Scientist: What surface does this antibody Fv cover on its target, an HxlR-type helix-turn-helix protein from Bacteroidota?

Target: MRHTYHDIECCAAKVALDQISGKWKPIIIFHLSAGPRRFSELWREIPRVSKKVMLEQLRQLEAATLVERTVHNGFPPEVTYHLSGKGQQLAPILQQLEQWALTHIEGVVQIS

Starting heavy (HC) and light (LC) variable domains, each numbered sequentially: VH: QVQLQQPGTDLVKPGASVKLSCKASGYTFTFSYWHWVKQRPGQGLEWIGNISTLSGTVNQNEKFKNKATLTVDKSSSTAYMHLSSLTSEDSAVYYCAITYWVINYWGQGTTLTVSS VL: DIVMTQSQKFMSTSVGDRVSVTCKASQNVNNFLAWYQQKPGQSPKALIYSASNRHSGVPDRFTGSGSGTDFTLTISDVQSEDLTEYFCEQRASPLNTFGGGTKLEIK

In silico complex, binder last:
Amino acid sequence: MRHTYHDIECCAAKVALDQISGKWKPIIIFHLSAGPRRFSELWREIPRVSKKVMLEQLRQLEAATLVERTVHNGFPPEVTYHLSGKGQQLAPILQQLEQWALTHIEGVVQIS
Amino acid sequence: QVQLQQPGTDLVKPGASVKLSCKASGYTFTFSYWHWVKQRPGQGLEWIGNISTLSGTVNQNEKFKNKATLTVDKSSSTAYMHLSSLTSEDSAVYYCAITYWVINYWGQGTTLTVSS
Amino acid sequence: DIVMTQSQKFMSTSVGDRVSVTCKASQNVNNFLAWYQQKPGQSPKALIYSASNRHSGVPDRFTGSGSGTDFTLTISDVQSEDLTEYFCEQRASPLNTFGGGTKLEIK
Repeated sequence: MRHTYHDIECCAAKVALDQISGKWKPIIIFHLSAGPRRFSELWREIPRVSKKVMLEQLRQLEAATLVERTVHNGFPPEVTYHLSGKGQQLAPILQQLEQWALTHIEGVVQIS
Repeated sequence: QVQLQQPGTDLVKPGASVKLSCKASGYTFTFSYWHWVKQRPGQGLEWIGNISTLSGTVNQNEKFKNKATLTVDKSSSTAYMHLSSLTSEDSAVYYCAITYWVINYWGQGTTLTVSS
Repeated sequence: DIVMTQSQKFMSTSVGDRVSVTCKASQNVNNFLAWYQQKPGQSPKALIYSASNRHSGVPDRFTGSGSGTDFTLTISDVQSEDLTEYFCEQRASPLNTFGGGTKLEIK
């Protein structure tokens, strides 16, 4: 039995970029870099995203193990979103990527 | 290297208002939180609040709700804090700081003196 | 508000010693804690983020540890320039708060 192998594996950088692809994931990671947020607090900081879309983005970031939920003891229980340890280590890499883009990509500007 | 430029001193009379500025140079931020921190002589650091350059959202210590108003002008990379109804209790060094992702940069502070 | 307590306002140490500065939170802040150094007449300098990660350019002798409510900044092989003030800050809440500070003095 003869096997033909193709190198179909993307480079590790592409695998990492796929984890954060999409319109809102980098912005969510940015805000959670500043600290944990309840859903309503995070949504207040990203006013152009719908609640439905942001919940879906958070679910995908949780599935990628970049974001976690913490249940704080108390009555009523408090739930916050925060970067995982993996996500906290990714944040300074994303900072460097943003700086590269600001330096080398023509027309990149701050938009509120 | 990021530098935050604040005026070194400001002298004002009681009852007046002042607008403190903090200008970032050497680097362009698209996403950052700009913080303001108060330090009275011989005292610790007191967080006043921050403002997001992306959303304009302000998070602010309730103690400063009627004292301080935070704004940012993204086109000039400058943050402002307006302090109103000044009293001697407002005499302090006021620092601005930027959180850019996980990285924190601090200005050198403005020494505000409120004296008759 | 989350209260951050640095129970020792002053600590005496000597060059070459190992010293530990403590910080206690009034409620769980997980690892969302920062440490700052402030020299007289200067702005704070960031040392540690996320409880244990050194900022770029911070010497290896500075080590952050702890999680939850109890945190420690340890300075091994204390240098003369380290004899200054240290603050903790929690970032677990959008309303950040600082500890009261701990000043290291020569013994």

Colleague: Mostly helices, mixing nonpolar side chains with glutamines and glutamates, plus neighbouring loops and strands. Every structure and outcome here is computed, and none has been measured.

Scientist: What does HC V102W in CDR-H3 do?

Colleague: It is predicted to be harmless, so the template, our best design so far, stays. Valine touches target Pro92, and tryptophan also reaches Ala91 and Gln95. Losses elsewhere, including LC Ser50's hydrogen bond to target Gln88, may offset that.

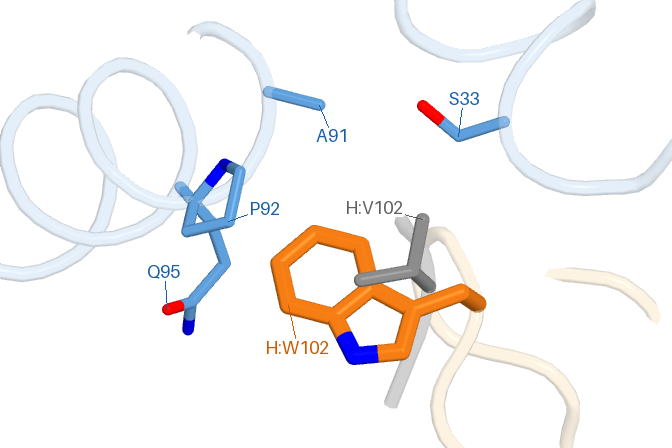
HC V102W near target Ala91, Pro92 and Gln95, with the old side chain gray, the new one orange and target residues blue. Here and below, any dashes link polar atoms that lie close in one sampled model; the text follows the consensus of the predictions, so the two can differ.

Scientist: And HC Y100H, in the same loop?

Colleague: The modelled interface is no better or worse. Histidine keeps tyrosine's hydrogen bond to target Glu98 and finds Phe30, but gives up Gln95 and Gln99. Tyrosine stays.

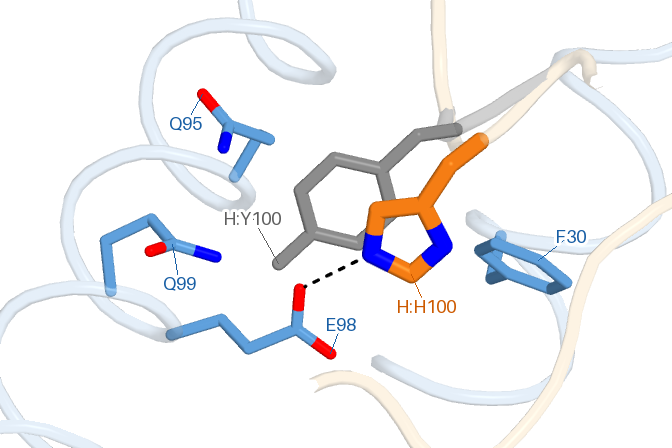
HC Y100H with target Phe30, Gln95, Glu98 and Gln99.

Scientist: What about HC T57V in CDR-H2 together with HC Y100W?

Colleague: The pair gives a better predicted binder and becomes the template. Valine, like threonine, lies against target Arg44 and Glu45. Tryptophan keeps tyrosine's contacts with Gln95, Glu98 and Gln99, loses the hydrogen bond to Gln99 and extends to Leu102. Wider nonpolar coverage may help, but neither change is tested alone.

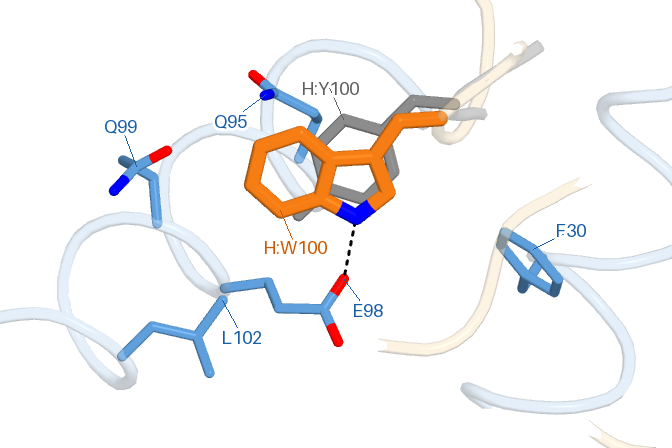
HC Y100W with target Gln95, Glu98, Gln99 and Leu102.

Scientist: How does LC F32Y in CDR-L1 fare?

Colleague: It makes no real difference to the prediction. Phenylalanine already touches target Pro36, His82 and Gln88. Tyrosine spreads further and hydrogen-bonds to the backbone of target Leu32 and Leu83, perhaps only repaying the cost of taking its hydroxyl out of water. Phenylalanine remains.

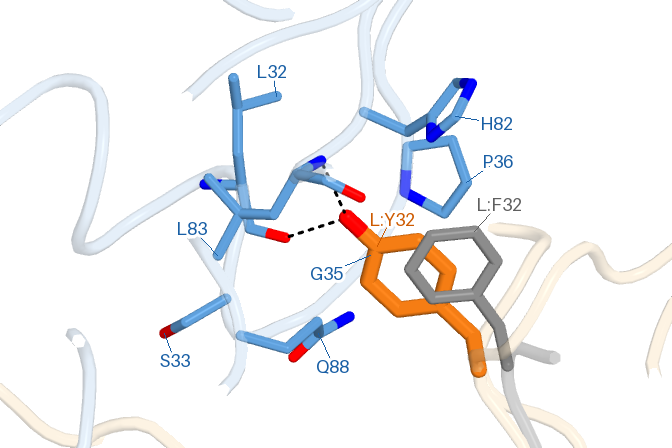
LC F32Y with target Leu32, Pro36, His82, Leu83 and Gln88.

Scientist: What happens with LC A92G in CDR-L3?

Colleague: The modelled interface improves, and glycine joins the template. Both residues only graze target Pro36, but LC Phe32 now reaches target Gly35 and Leu83. Removing the methyl group may let the loops settle closer.

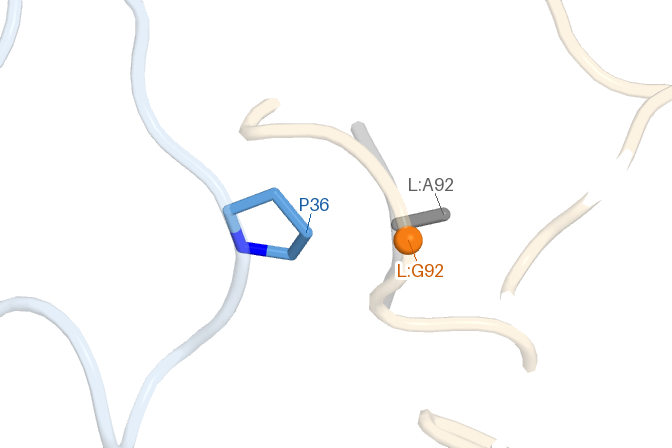
LC A92G beside target Pro36.

Scientist: And HC F29A in CDR-H1?

Colleague: It is predicted to be harmless, but isn't adopted. In this template phenylalanine has no consistent target contact, and alanine merely brushes target Glu98 and Leu102. The ring seems to contribute little to the interface.

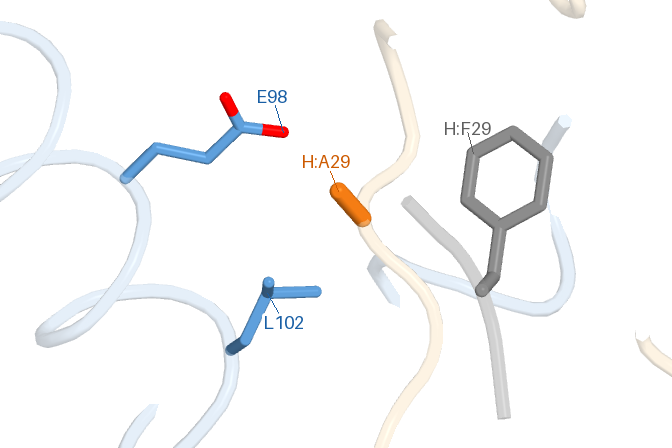
HC F29A near target Glu98 and Leu102, with the old binder overlaid on the new pose.

Scientist: What does the next step, HC S55D in CDR-H2, bring?

Colleague: An equally good predicted binder, so serine stays. Serine touches target Glu45 and Pro47, whereas aspartate leaves Glu45 and forms a salt bridge with Arg48. Other contacts come and go, and an exposed ion pair may be worth little in water.

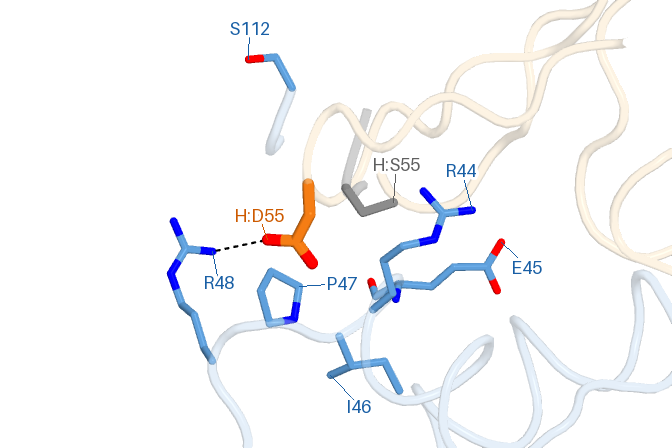
HC S55D with target Glu45, Pro47 and Arg48.

Scientist: What about LC N30Y in CDR-L1?

Colleague: That change is predicted to be helpful and is carried forward. Asparagine hardly reaches target Thr70 and His82, while tyrosine rests against both and against Pro36. A broad ring probably fills space that the short amide leaves open.

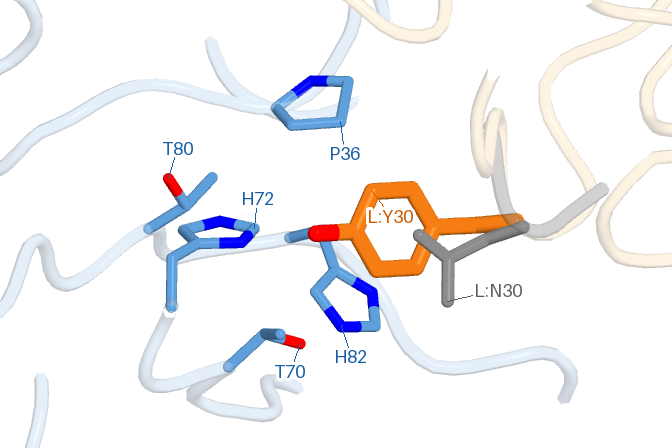
LC N30Y with target Pro36, Thr70 and His82.

Scientist: And LC P94D in CDR-L3?

Colleague: The result is a poorer predicted binder, so proline stays. The contact with target Arg37 disappears, and aspartate sits close to target Glu41. Repulsion between their negative charges is a likely cause.

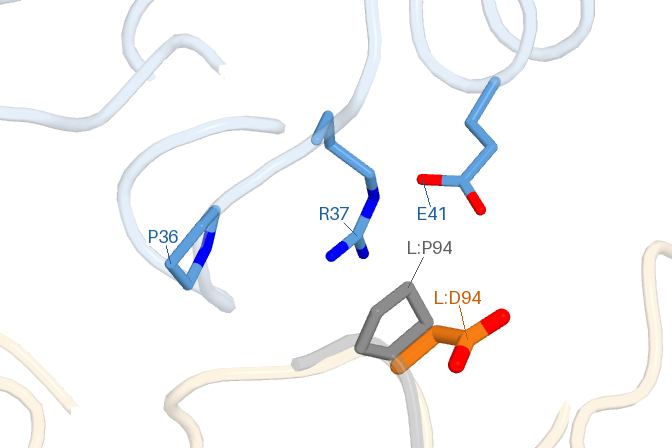
LC P94D near target Arg37 and Glu41.

Scientist: How about HC I103G in CDR-H3?

Colleague: The modelled interface improves, making this the template. Isoleucine leans its side chain on target Gln95, whereas glycine hydrogen-bonds to it through the backbone. HC Val102 gains a similar bond and touches target Ala91. Less bulk or more flexibility may bring the loop's backbone within reach.

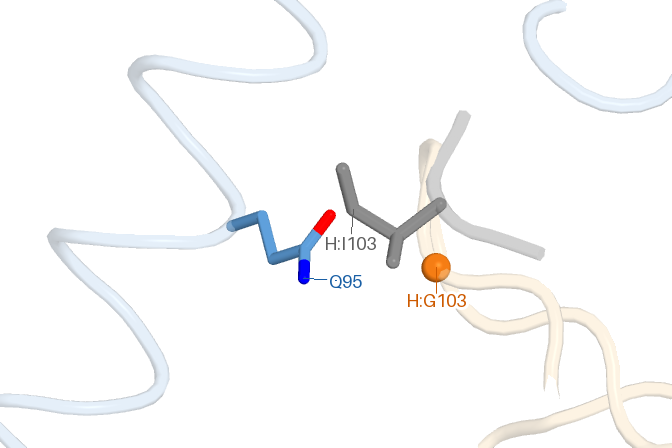
HC I103G beside target Gln95.

Scientist: What does LC N31D in CDR-L1 do?

Colleague: It is predicted to be harmless. Asparagine hydrogen-bonds to target Gln88 and aspartate only skims it, so that bond appears dispensable. With nothing gained, asparagine remains.

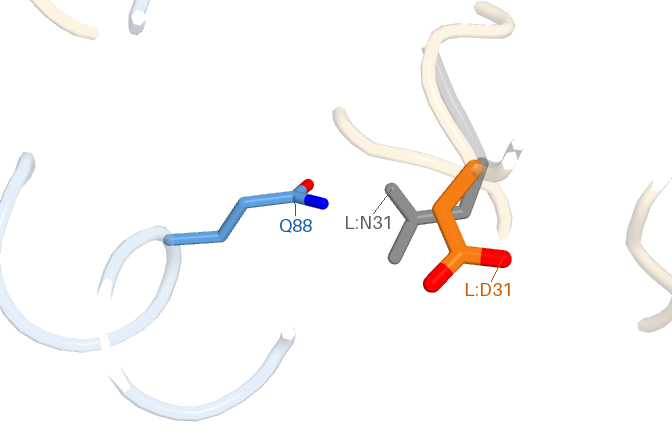
LC N31D beside target Gln88.

Scientist: And LC P94Y?

Colleague: The modelled interface holds level, and the template keeps proline. Both residues touch target Arg37 and Glu41. Since tyrosine is tolerated, aspartate's trouble more likely comes from its charge than from the loss of proline.

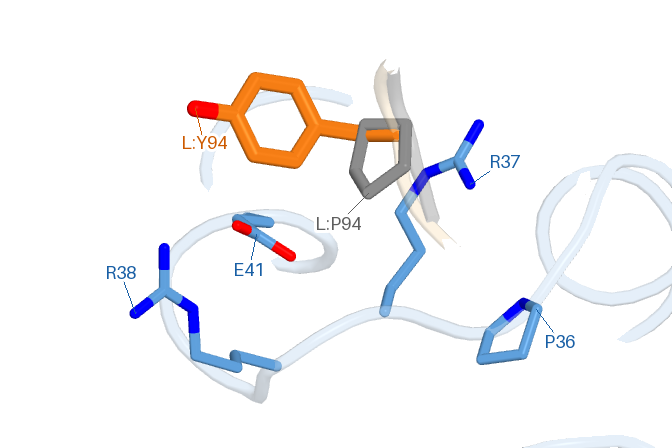
LC P94Y with target Arg37 and Glu41.

Scientist: What comes of LC G92L?

Colleague: A far poorer predicted binder, so glycine stays. Leucine makes fuller contact with target Pro36, but LC Tyr30 loses its own contact there, and HC Leu54 leaves target Pro47. Glycine, alanine and leucine together suggest that bulk here disturbs how the surrounding loops sit.

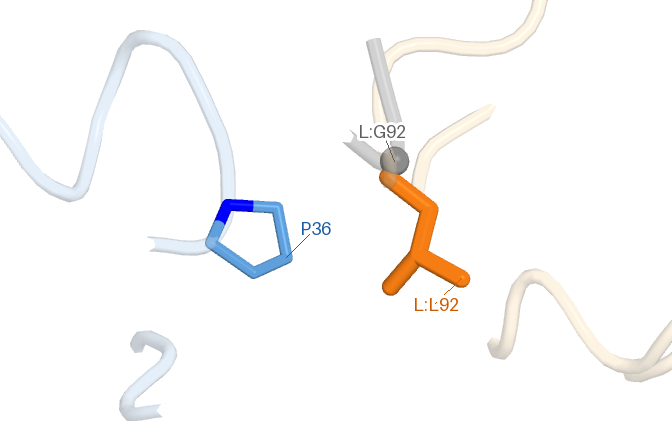
LC G92L beside target Pro36.

Scientist: What about HC T28K in CDR-H1?

Colleague: The change is neutral in the prediction and isn't kept. Lysine touches target Leu102 as threonine does, and its charge finds no partner. HC Trp100 loses its hydrogen bond to target Glu98 at no evident cost.

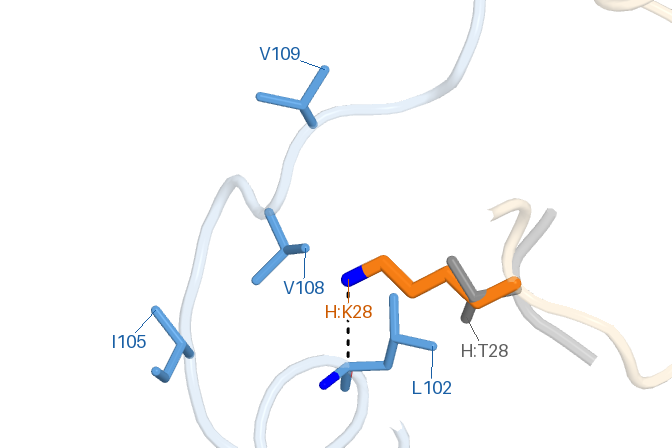
HC T28K near target Leu102.

Scientist: And HC Y105E in CDR-H3?

Colleague: It too is predicted to be harmless, and tyrosine stays. Tyrosine is only marginally near target Gln95, and glutamate makes no lasting contact. HC Trp100 also loses target Glu98 and Gln99, and the contacts don't explain why that costs nothing.

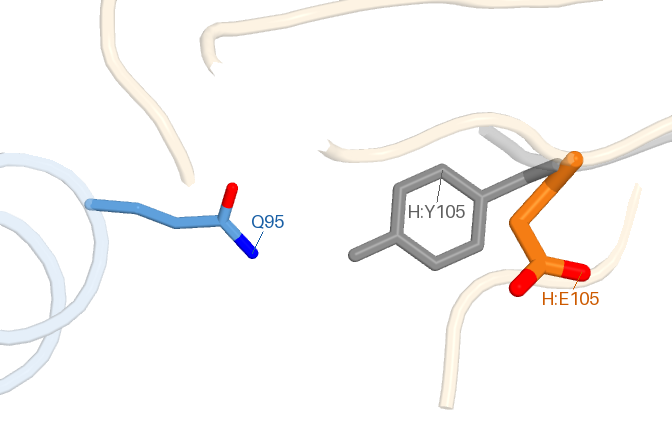
HC Y105E near target Gln95.

Scientist: Which design is best overall?

Colleague: The one with HC T57V, Y100W and I103G plus LC N30Y and A92G. It is a far better predicted binder than the start, with a confidently modelled interface.

Its sequences: VH: QVQLQQPGTDLVKPGASVKLSCKASGYTFTFSYWHWVKQRPGQGLEWIGNISTLSGVVNQNEKFKNKATLTVDKSSSTAYMHLSSLTSEDSAVYYCAITWWVGNYWGQGTTLTVSS VL: DIVMTQSQKFMSTSVGDRVSVTCKASQNVYNFLAWYQQKPGQSPKALIYSASNRHSGVPDRFTGSGSGTDFTLTISDVQSEDLTEYFCEQRGSPLNTFGGGTKLEIK

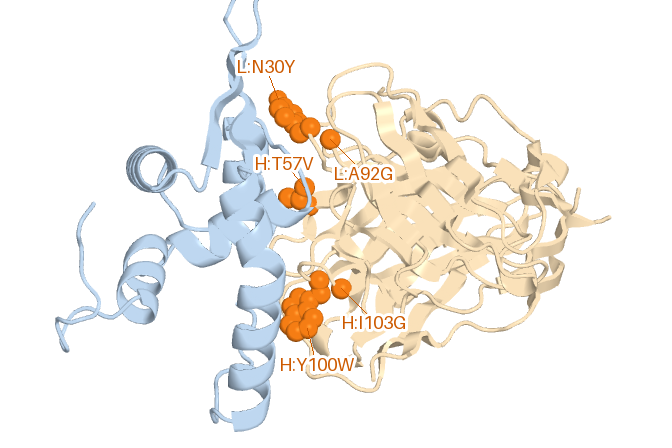
The final complex, with the target pale blue, the binder pale orange and side chains that differ from the start as orange spheres.

Scientist: So what does this target want from a binder?

Colleague: The predictions favor aromatic side chains across its helices. HC Trp100 spans target Gln95 to Leu102, HC Trp101 meets Ile29, Phe30 and Leu94, and both hydrogen-bond to Glu98. HC Tyr33 covers target Phe30 and His31 and bonds to Arg37 and Glu45, with HC Val57 against Arg44 and Glu45. Trp101 and Tyr33 are never varied, so their importance is inferred from contacts.

The predictions also favor rings at LC 30 and 32 around target Pro36 and His82, glycine at HC 103 so the backbone meets target Gln95, and glycine at LC 92. Extra polar bonds alone bring no dependable gain. They disfavor bulk at LC 92 and a negative charge at LC 94, next to target Glu41.